A methionine on a helix of the target, a transcriptional regulator from Bacteroidota, offers a flexible, nonpolar side chain among charged and small neighbors. A nanobody sits against this site, and each mutant below is made from the best version so far, called the working design. The structures are models, so every effect on binding is a prediction rather than a measurement.

Target sequence: MDRHWNTEKLNKYLSRIDGAIMAGKYNLAVKLAHRCLKQYYASFIKLYDVPLEQLQPDNVRYMAITICRYLNSYFRKCGIPYSERRLMFISLVSNVIFIATMNLYDSRDDYLADKAMATYARENVGSIISYMMRYFS

Starting nanobody: QVQLQESGGGLVEAGGSLRLSCLGSGLYSSLSDMGWFRQAPGKEREFVASISRSDGSTNYADSVKGRFTISRDNAKNTVYLQMSSLKPEDTAVYYCAGLTPSRDLVWGQGTQVTVSS

Predicted starting complex, target first:
Amino acid sequence: MDRHWNTEKLNKYLSRIDGAIMAGKYNLAVKLAHRCLKQYYASFIKLYDVPLEQLQPDNVRYMAITICRYLNSYFRKCGIPYSERRLMFISLVSNVIFIATMNLYDSRDDYLADKAMATYARENVGSIISYMMRYFS
Amino acid sequence: QVQLQESGGGLVEAGGSLRLSCLGSGLYSSLSDMGWFRQAPGKEREFVASISRSDGSTNYADSVKGRFTISRDNAKNTVYLQMSSLKPEDTAVYYCAGLTPSRDLVWGQGTQVTVSS
């Protein structure tokens, strides 16, 4: 049974991503970052019964859209100050990581992640999940 | 600011062993990972091994896996590379490196390892 996400679980993923970056394995780093984000989003959707559209695709892009819609409603309902632009940023960043990962799985051997993309994915996955964990333990 | 100082390099016969040390100073705790790279004459610097500061997980280049062991002593801010079953192909300048928060590498000055046949 999947456990509730906590700081220890997040740090274990981030350590794996950082190790891949240090070793110059940037494709692996991007794939790990995407896996981390997808697993967190899937766990969040299940734990908080986030409403899903009936035919919603099972990928990080649509999970982020769904979660950001839920967060907007939740913060307004609870009277919690928040930035709508930050939720837009979370959704856009999730899509960038999704697309970067799909390019790596495309059957062409020419696409390779670079250090800049790996660093981007690592920093934003850490930031997004830490932000959400501040409000959802 | 982080400073890295290597020690332990030298001349060793093929099949021998050598232990490299890397002492970190300054903002050592800012580095997420530490490790070793090497550069043989006429070749590009290549990754050898790394260890995570937080959970101790390791990575090795395929060419050294099973022969080299990376370890750490966080109390001494030191990372070690135990090299065994050395080959002439392992001859290189070995550099200690650390991964900064910006995911750039900070470098030591290097220590020469020479493996004679």

Residues are numbered sequentially along each chain, not by an antibody scheme. The methionine is the target's Met22, initially contacted by the binder's Asp33 in CDR1, Phe47 in the framework, Ser50 in CDR2, and Leu99 and Leu105 in CDR3.

## Mutant 1: D33M

The predicted effect of D33M is positive. The binder's Asp33 lies against the target's Asp18 and Met22, bringing two negative charges close together. Met33 keeps both contacts and adds the target's Gly19, probably helping by replacing repulsion with nonpolar packing. Elsewhere, the binder's Ser32 gains a hydrogen bond to Asp18, and its Phe37 packs against Met22. This becomes the working design.

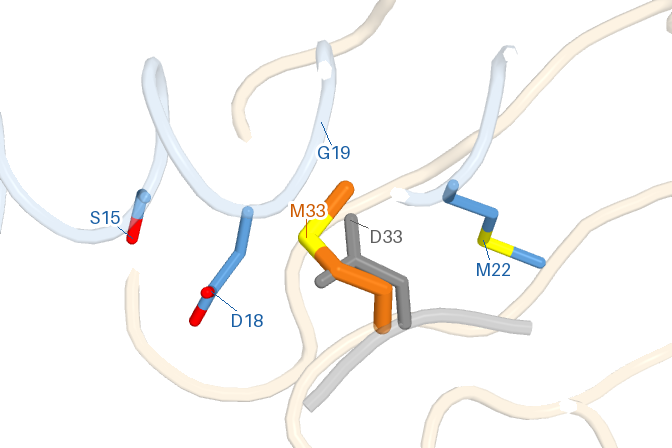
D33M beside the target's Asp18, Gly19 and Met22, with the old side chain gray, the new one orange and target residues blue. Throughout, dashed lines are the polar contacts of just the one model drawn; the discussion ignores those that don't recur across predictions.

## Mutant 2: L105E

L105E scores far below the working design. The binder's Leu105 rests on the target's Met22, and with glutamate there the complex has no reliable predicted arrangement. A carboxylate likely pays to shed water beside a side chain that cannot balance its charge. Leucine stays.

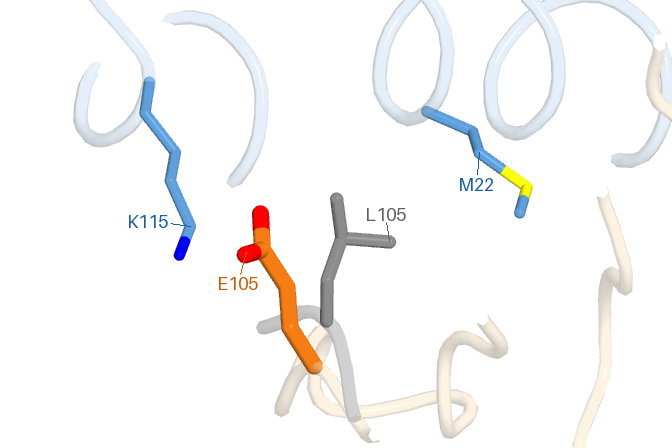
L105E, overlaid on the earlier pose, with the target's Met22 and Lys115.

## Mutant 3: R103Y/L105R

R103Y/L105R scores about level with the working design. In CDR3, Arg103 forms salt bridges with the target's Asp18 and Glu123 and packs against Ile21, Thr119 and the like-charged Arg122. Tyr103 gives up the bridges but packs against Ile21, Thr119, Arg122 and Glu123, with a hydrogen bond to Arg122 and a backbone hydrogen bond to the target's Lys115.

The binder's Arg105 trades packing on Met22 for a hydrogen bond to its backbone, and Ser32 loses its bond to Asp18. Gains and losses may cancel, and neither change is kept.

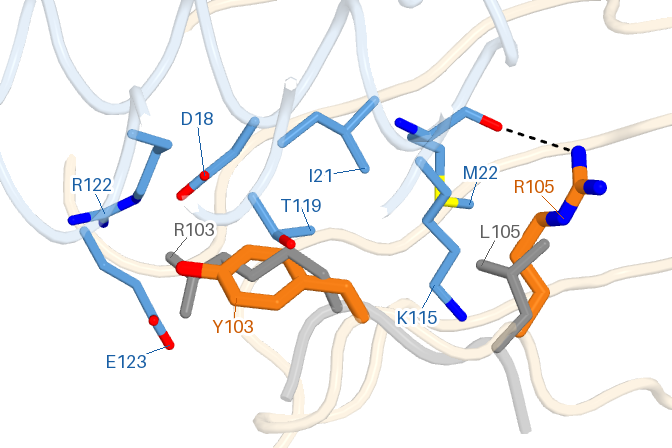
R103Y/L105R with the target's Ile21, Met22, Lys115, Thr119, Arg122 and Glu123.

## Mutant 4: G35I/R103K

For G35I/R103K, the predicted effect is strongly negative. The binder's Gly35, in CDR1, only grazes the target's Met22, and isoleucine may need more room than exists there. Lysine retains the charge of Arg103 but lacks its flat, multiply hydrogen-bonding tip. The model cannot place this mutant with confidence, and either change could be responsible. Both are dropped.

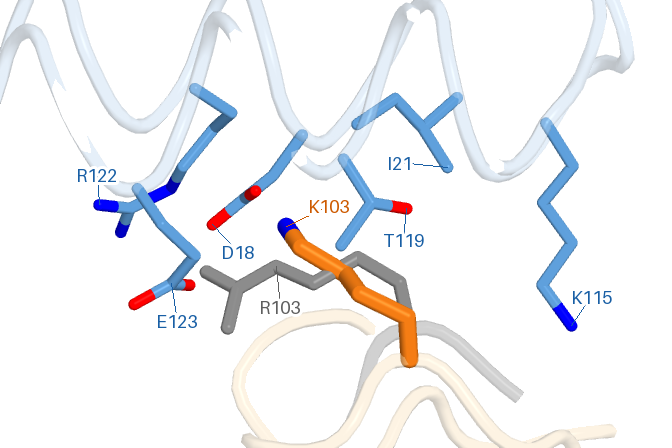
R103K, overlaid on the earlier pose, near the target's Asp18, Arg122 and Glu123.

## Mutant 5: G35L/S50D

G35L/S50D falls far below the working design. The binder's Gly35 and Ser50 both make only slight contact with the target's Met22, and replacing them leaves no dependable binding pose. Leucine could crowd the methionine, while aspartate could bury a charge beside it. The pair does not separate these possibilities and is discarded.

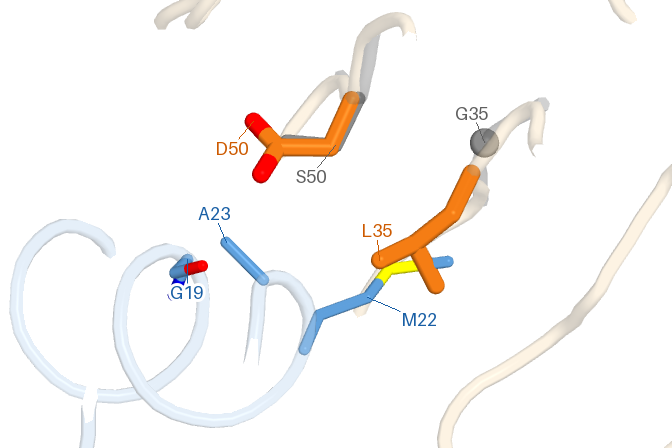
G35L/S50D, overlaid on the earlier pose, beside the target's Gly19, Met22 and Ala23.

## Mutant 6: L99S

The predicted effect of L99S is negative. The binder's Leu99 packs against the target's Asp18 and Met22, whereas serine just brushes Met22. Other binder contacts disappear too: Ser32 with Asp18, Ser52 with the target's Ser15, and Arg103 with its Thr119. Leucine seems to fill a space that helps seat the surrounding loops, and it is retained.

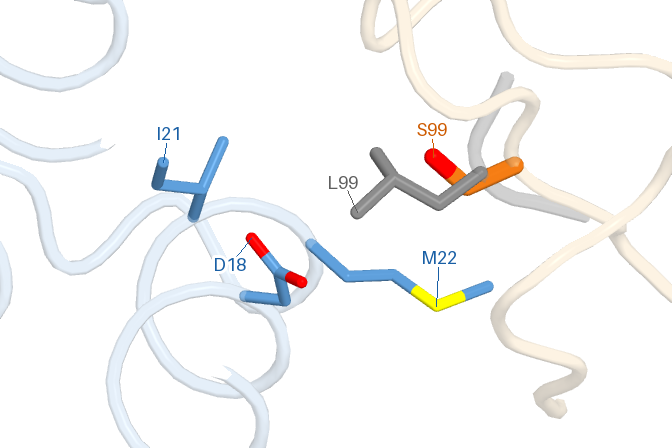
L99S with the target's Asp18, Ile21 and Met22.

## Mutant 7: D104I

D104I scores well below the working design, a large drop. The binder's Asp104 forms a salt bridge with the target's Lys115, and the isoleucine mutant yields no trustworthy pose. Isoleucine removes the charge and also puts a branched, nonpolar group next to the lysine, so this result alone cannot tell which matters. Aspartate stays.

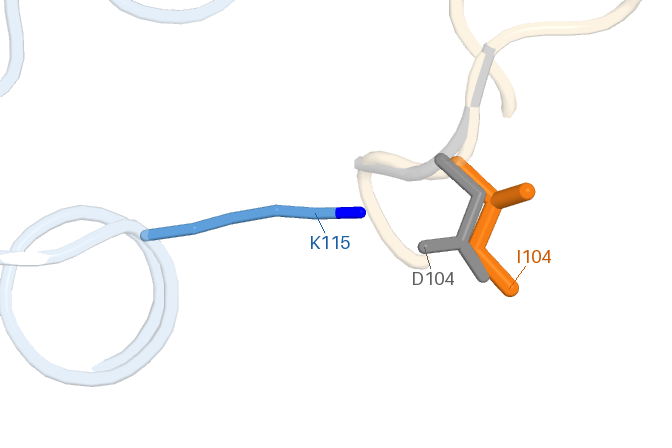
D104I, overlaid on the earlier pose, with the target's Lys115.

## Mutant 8: G35V/A97N

G35V/A97N has a large negative predicted effect. The binder's Gly35 and Ala97, the latter at the base of CDR3, each lightly touch the target's Met22. Both replacements add bulk, and asparagine adds polarity. No convincing complex emerges, perhaps because these small residues leave room for the methionine. Neither change is carried forward.

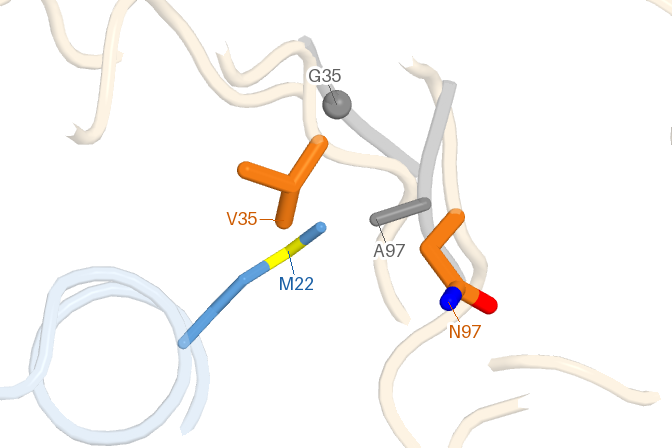
G35V/A97N, overlaid on the earlier pose, beside the target's Met22.

## Mutant 9: N59F/R103F

N59F/R103F scores above the working design. In CDR2, Asn59 hardly reaches the target's Gly19, but Phe59 spreads across Arg16, Gly19, Ala20 and Leu28. Small residues on a helix leave a shallow surface that suits a flat ring.

The binder's Phe103 loses arginine's salt bridges, along with the like-charge approach to the target's Arg122. It packs against Ile21, Thr119, Arg122 and Glu123 and makes a backbone hydrogen bond to Lys115. The binder's Phe47 also gains packing on Met22. Broader nonpolar contact plausibly explains the gain, though neither ring can be credited alone. Both enter the working design.

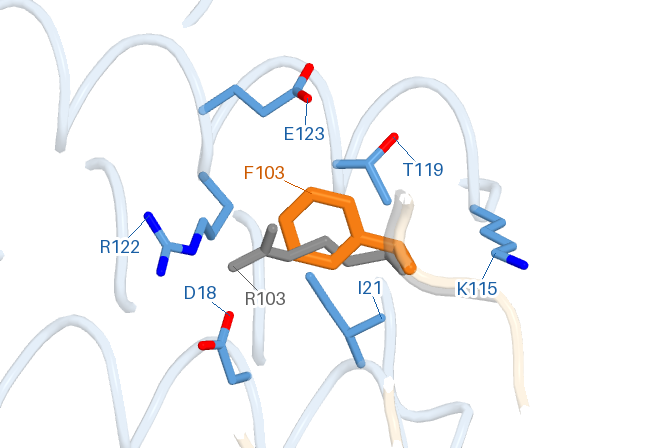
R103F with the target's Ile21, Lys115, Thr119, Arg122 and Glu123.

## Mutant 10: G35D/F103L

With G35D/F103L, the predicted effect is sharply negative, and the binder's placement becomes uncertain. Its Asp35 would bring a charge near the target's Met22, while its Leu103 would offer less flat surface than phenylalanine to the target's Ile21, Thr119, Arg122 and Glu123. Either could do the damage, and the working design stands.

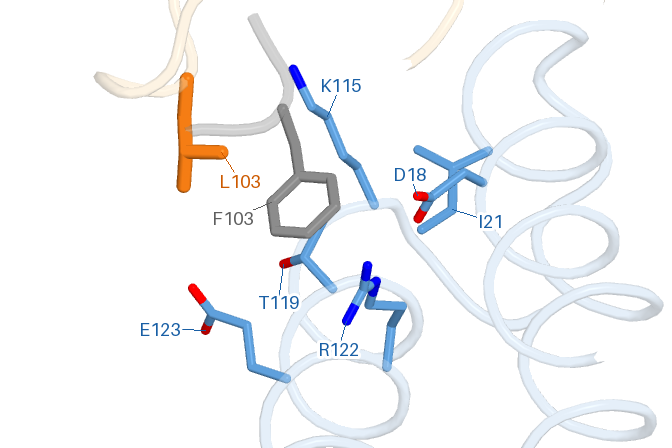
F103L, overlaid on the earlier pose, with the target's Ile21, Thr119, Arg122 and Glu123.

## Mutant 11: L99V

L99V scores far below the working design. Valine is nonpolar like leucine, yet this mutant has no well-defined pose. It is shorter and branches next to the backbone, so it may both miss the target's Asp18 and Met22 and strain the binder's loop. That could explain why its predicted penalty is larger than serine's was in an earlier background. Leu99 remains.

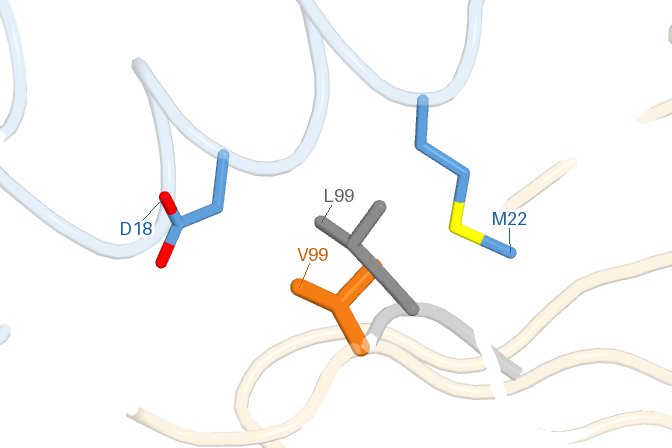
L99V, overlaid on the earlier pose, with the target's Asp18 and Met22.

## Mutant 12: F59H/F103N

The predicted effect of F59H/F103N is negative by a wide margin. Both binder phenylalanines give way to smaller, more polar groups, one facing the target's Gly19, Ala20 and Leu28, the other its Ile21 and Thr119. The model finds no secure fit. This agrees with a need for nonpolar packing, without showing which ring matters more. Both phenylalanines stay.

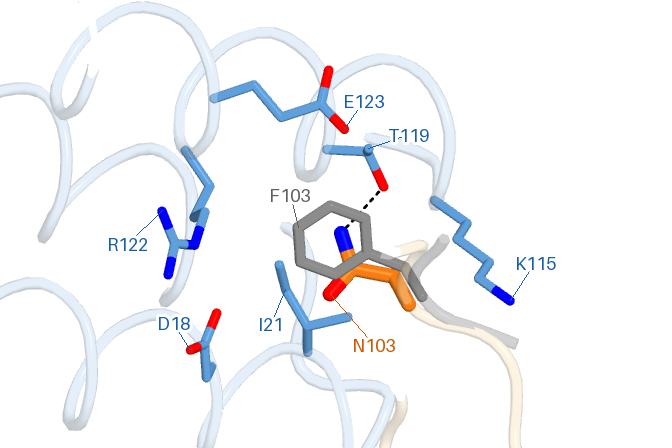
F103N with the target's Ile21, Thr119, Arg122 and Glu123.

## Mutant 13: D104G

D104G is roughly neutral in the prediction. The binder's Gly104 loses the salt bridge and only skims the target's Lys115. The bridge therefore looks dispensable, at least when glycine replaces it, and the earlier isoleucine penalty more likely reflects bulk or backbone preference than lost charge. With no gain, the working design keeps Asp104.

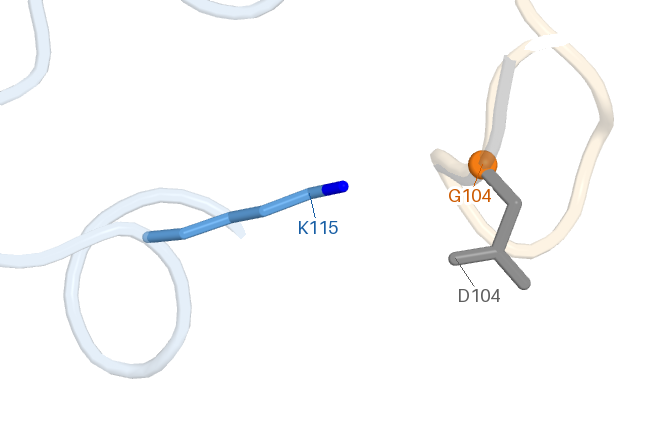
D104G with the target's Lys115.

## Mutant 14: S52T

S52T lands far below the working design. In CDR2, Ser52 hydrogen-bonds to the target's Ser15, whereas threonine only packs against it. The binder's Asp55 also loses its bond to Ser15, and its Phe59 loses contact with the target's Leu28. The extra methyl group appears to shift a closely fitted loop, so serine is kept.

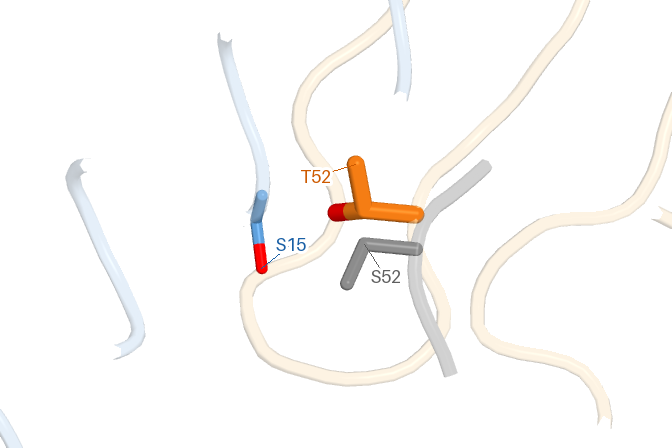
S52T with the target's Ser15.

## Mutant 15: M34V/D55N

M34V/D55N has a positive predicted effect. In CDR2, Asn55 preserves aspartate's hydrogen bond to the target's Ser15 and adds one to the backbone of its Asn11, plausibly because an amide can donate as well as accept. Binder position 34, in CDR1, has only marginal contact with the target's Met22 either way, so contacts reveal little about valine's role. The binder's Ser32 and Ser54 lose their bonds to Asp18 and Ser15, respectively. Credit cannot be divided, and both changes are kept.

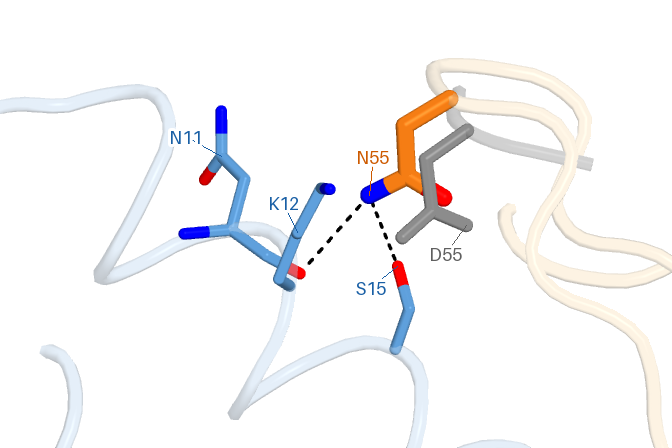
D55N with the target's Asn11, Lys12 and Ser15.

## What the predictions favor

The best design carries D33M/M34V/D55N/N59F/R103F. It scores far above the starting nanobody and has a confidently modeled interface.

Final nanobody: QVQLQESGGGLVEAGGSLRLSCLGSGLYSSLSMVGWFRQAPGKEREFVASISRSNGSTFYADSVKGRFTISRDNAKNTVYLQMSSLKPEDTAVYYCAGLTPSFDLVWGQGTQVTVSS

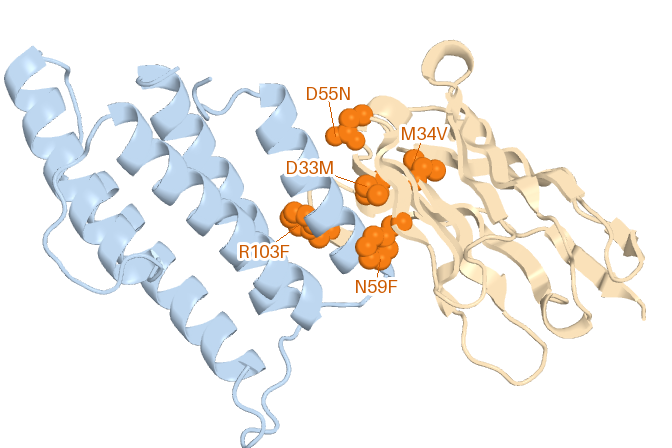
The final complex, with the target pale blue, the binder pale orange and side chains that differ from the start as orange spheres.

The predictions favor a largely nonpolar enclosure for the target's Met22, built from the binder's Phe37, Phe47, Ser50, Leu99 and Leu105, with uncharged Met33 against the target's Asp18 and Gly19. Binder position 99 prefers leucine to either shorter residue tried. Position 35 seems best left as glycine, although every replacement came with a second change.

On either side, the models favor aromatic rings as a pair: the binder's Phe59 over the target's Gly19, Ala20, Ala23, Lys25 and Leu28, and its Phe103 against Ile21, Thr119, Arg122 and Glu123. The target's Ser15 and Asn11 suit compact hydrogen-bonding partners, here Ser52 and Asn55. Opposite the target's Lys115, binder position 104 accepts aspartate or glycine.

The predictions argue against acidic groups near the target's Asp18 and Met22, extra bulk where small binder residues border that methionine, and branching next to the backbone at binder positions 52, 99 and 104.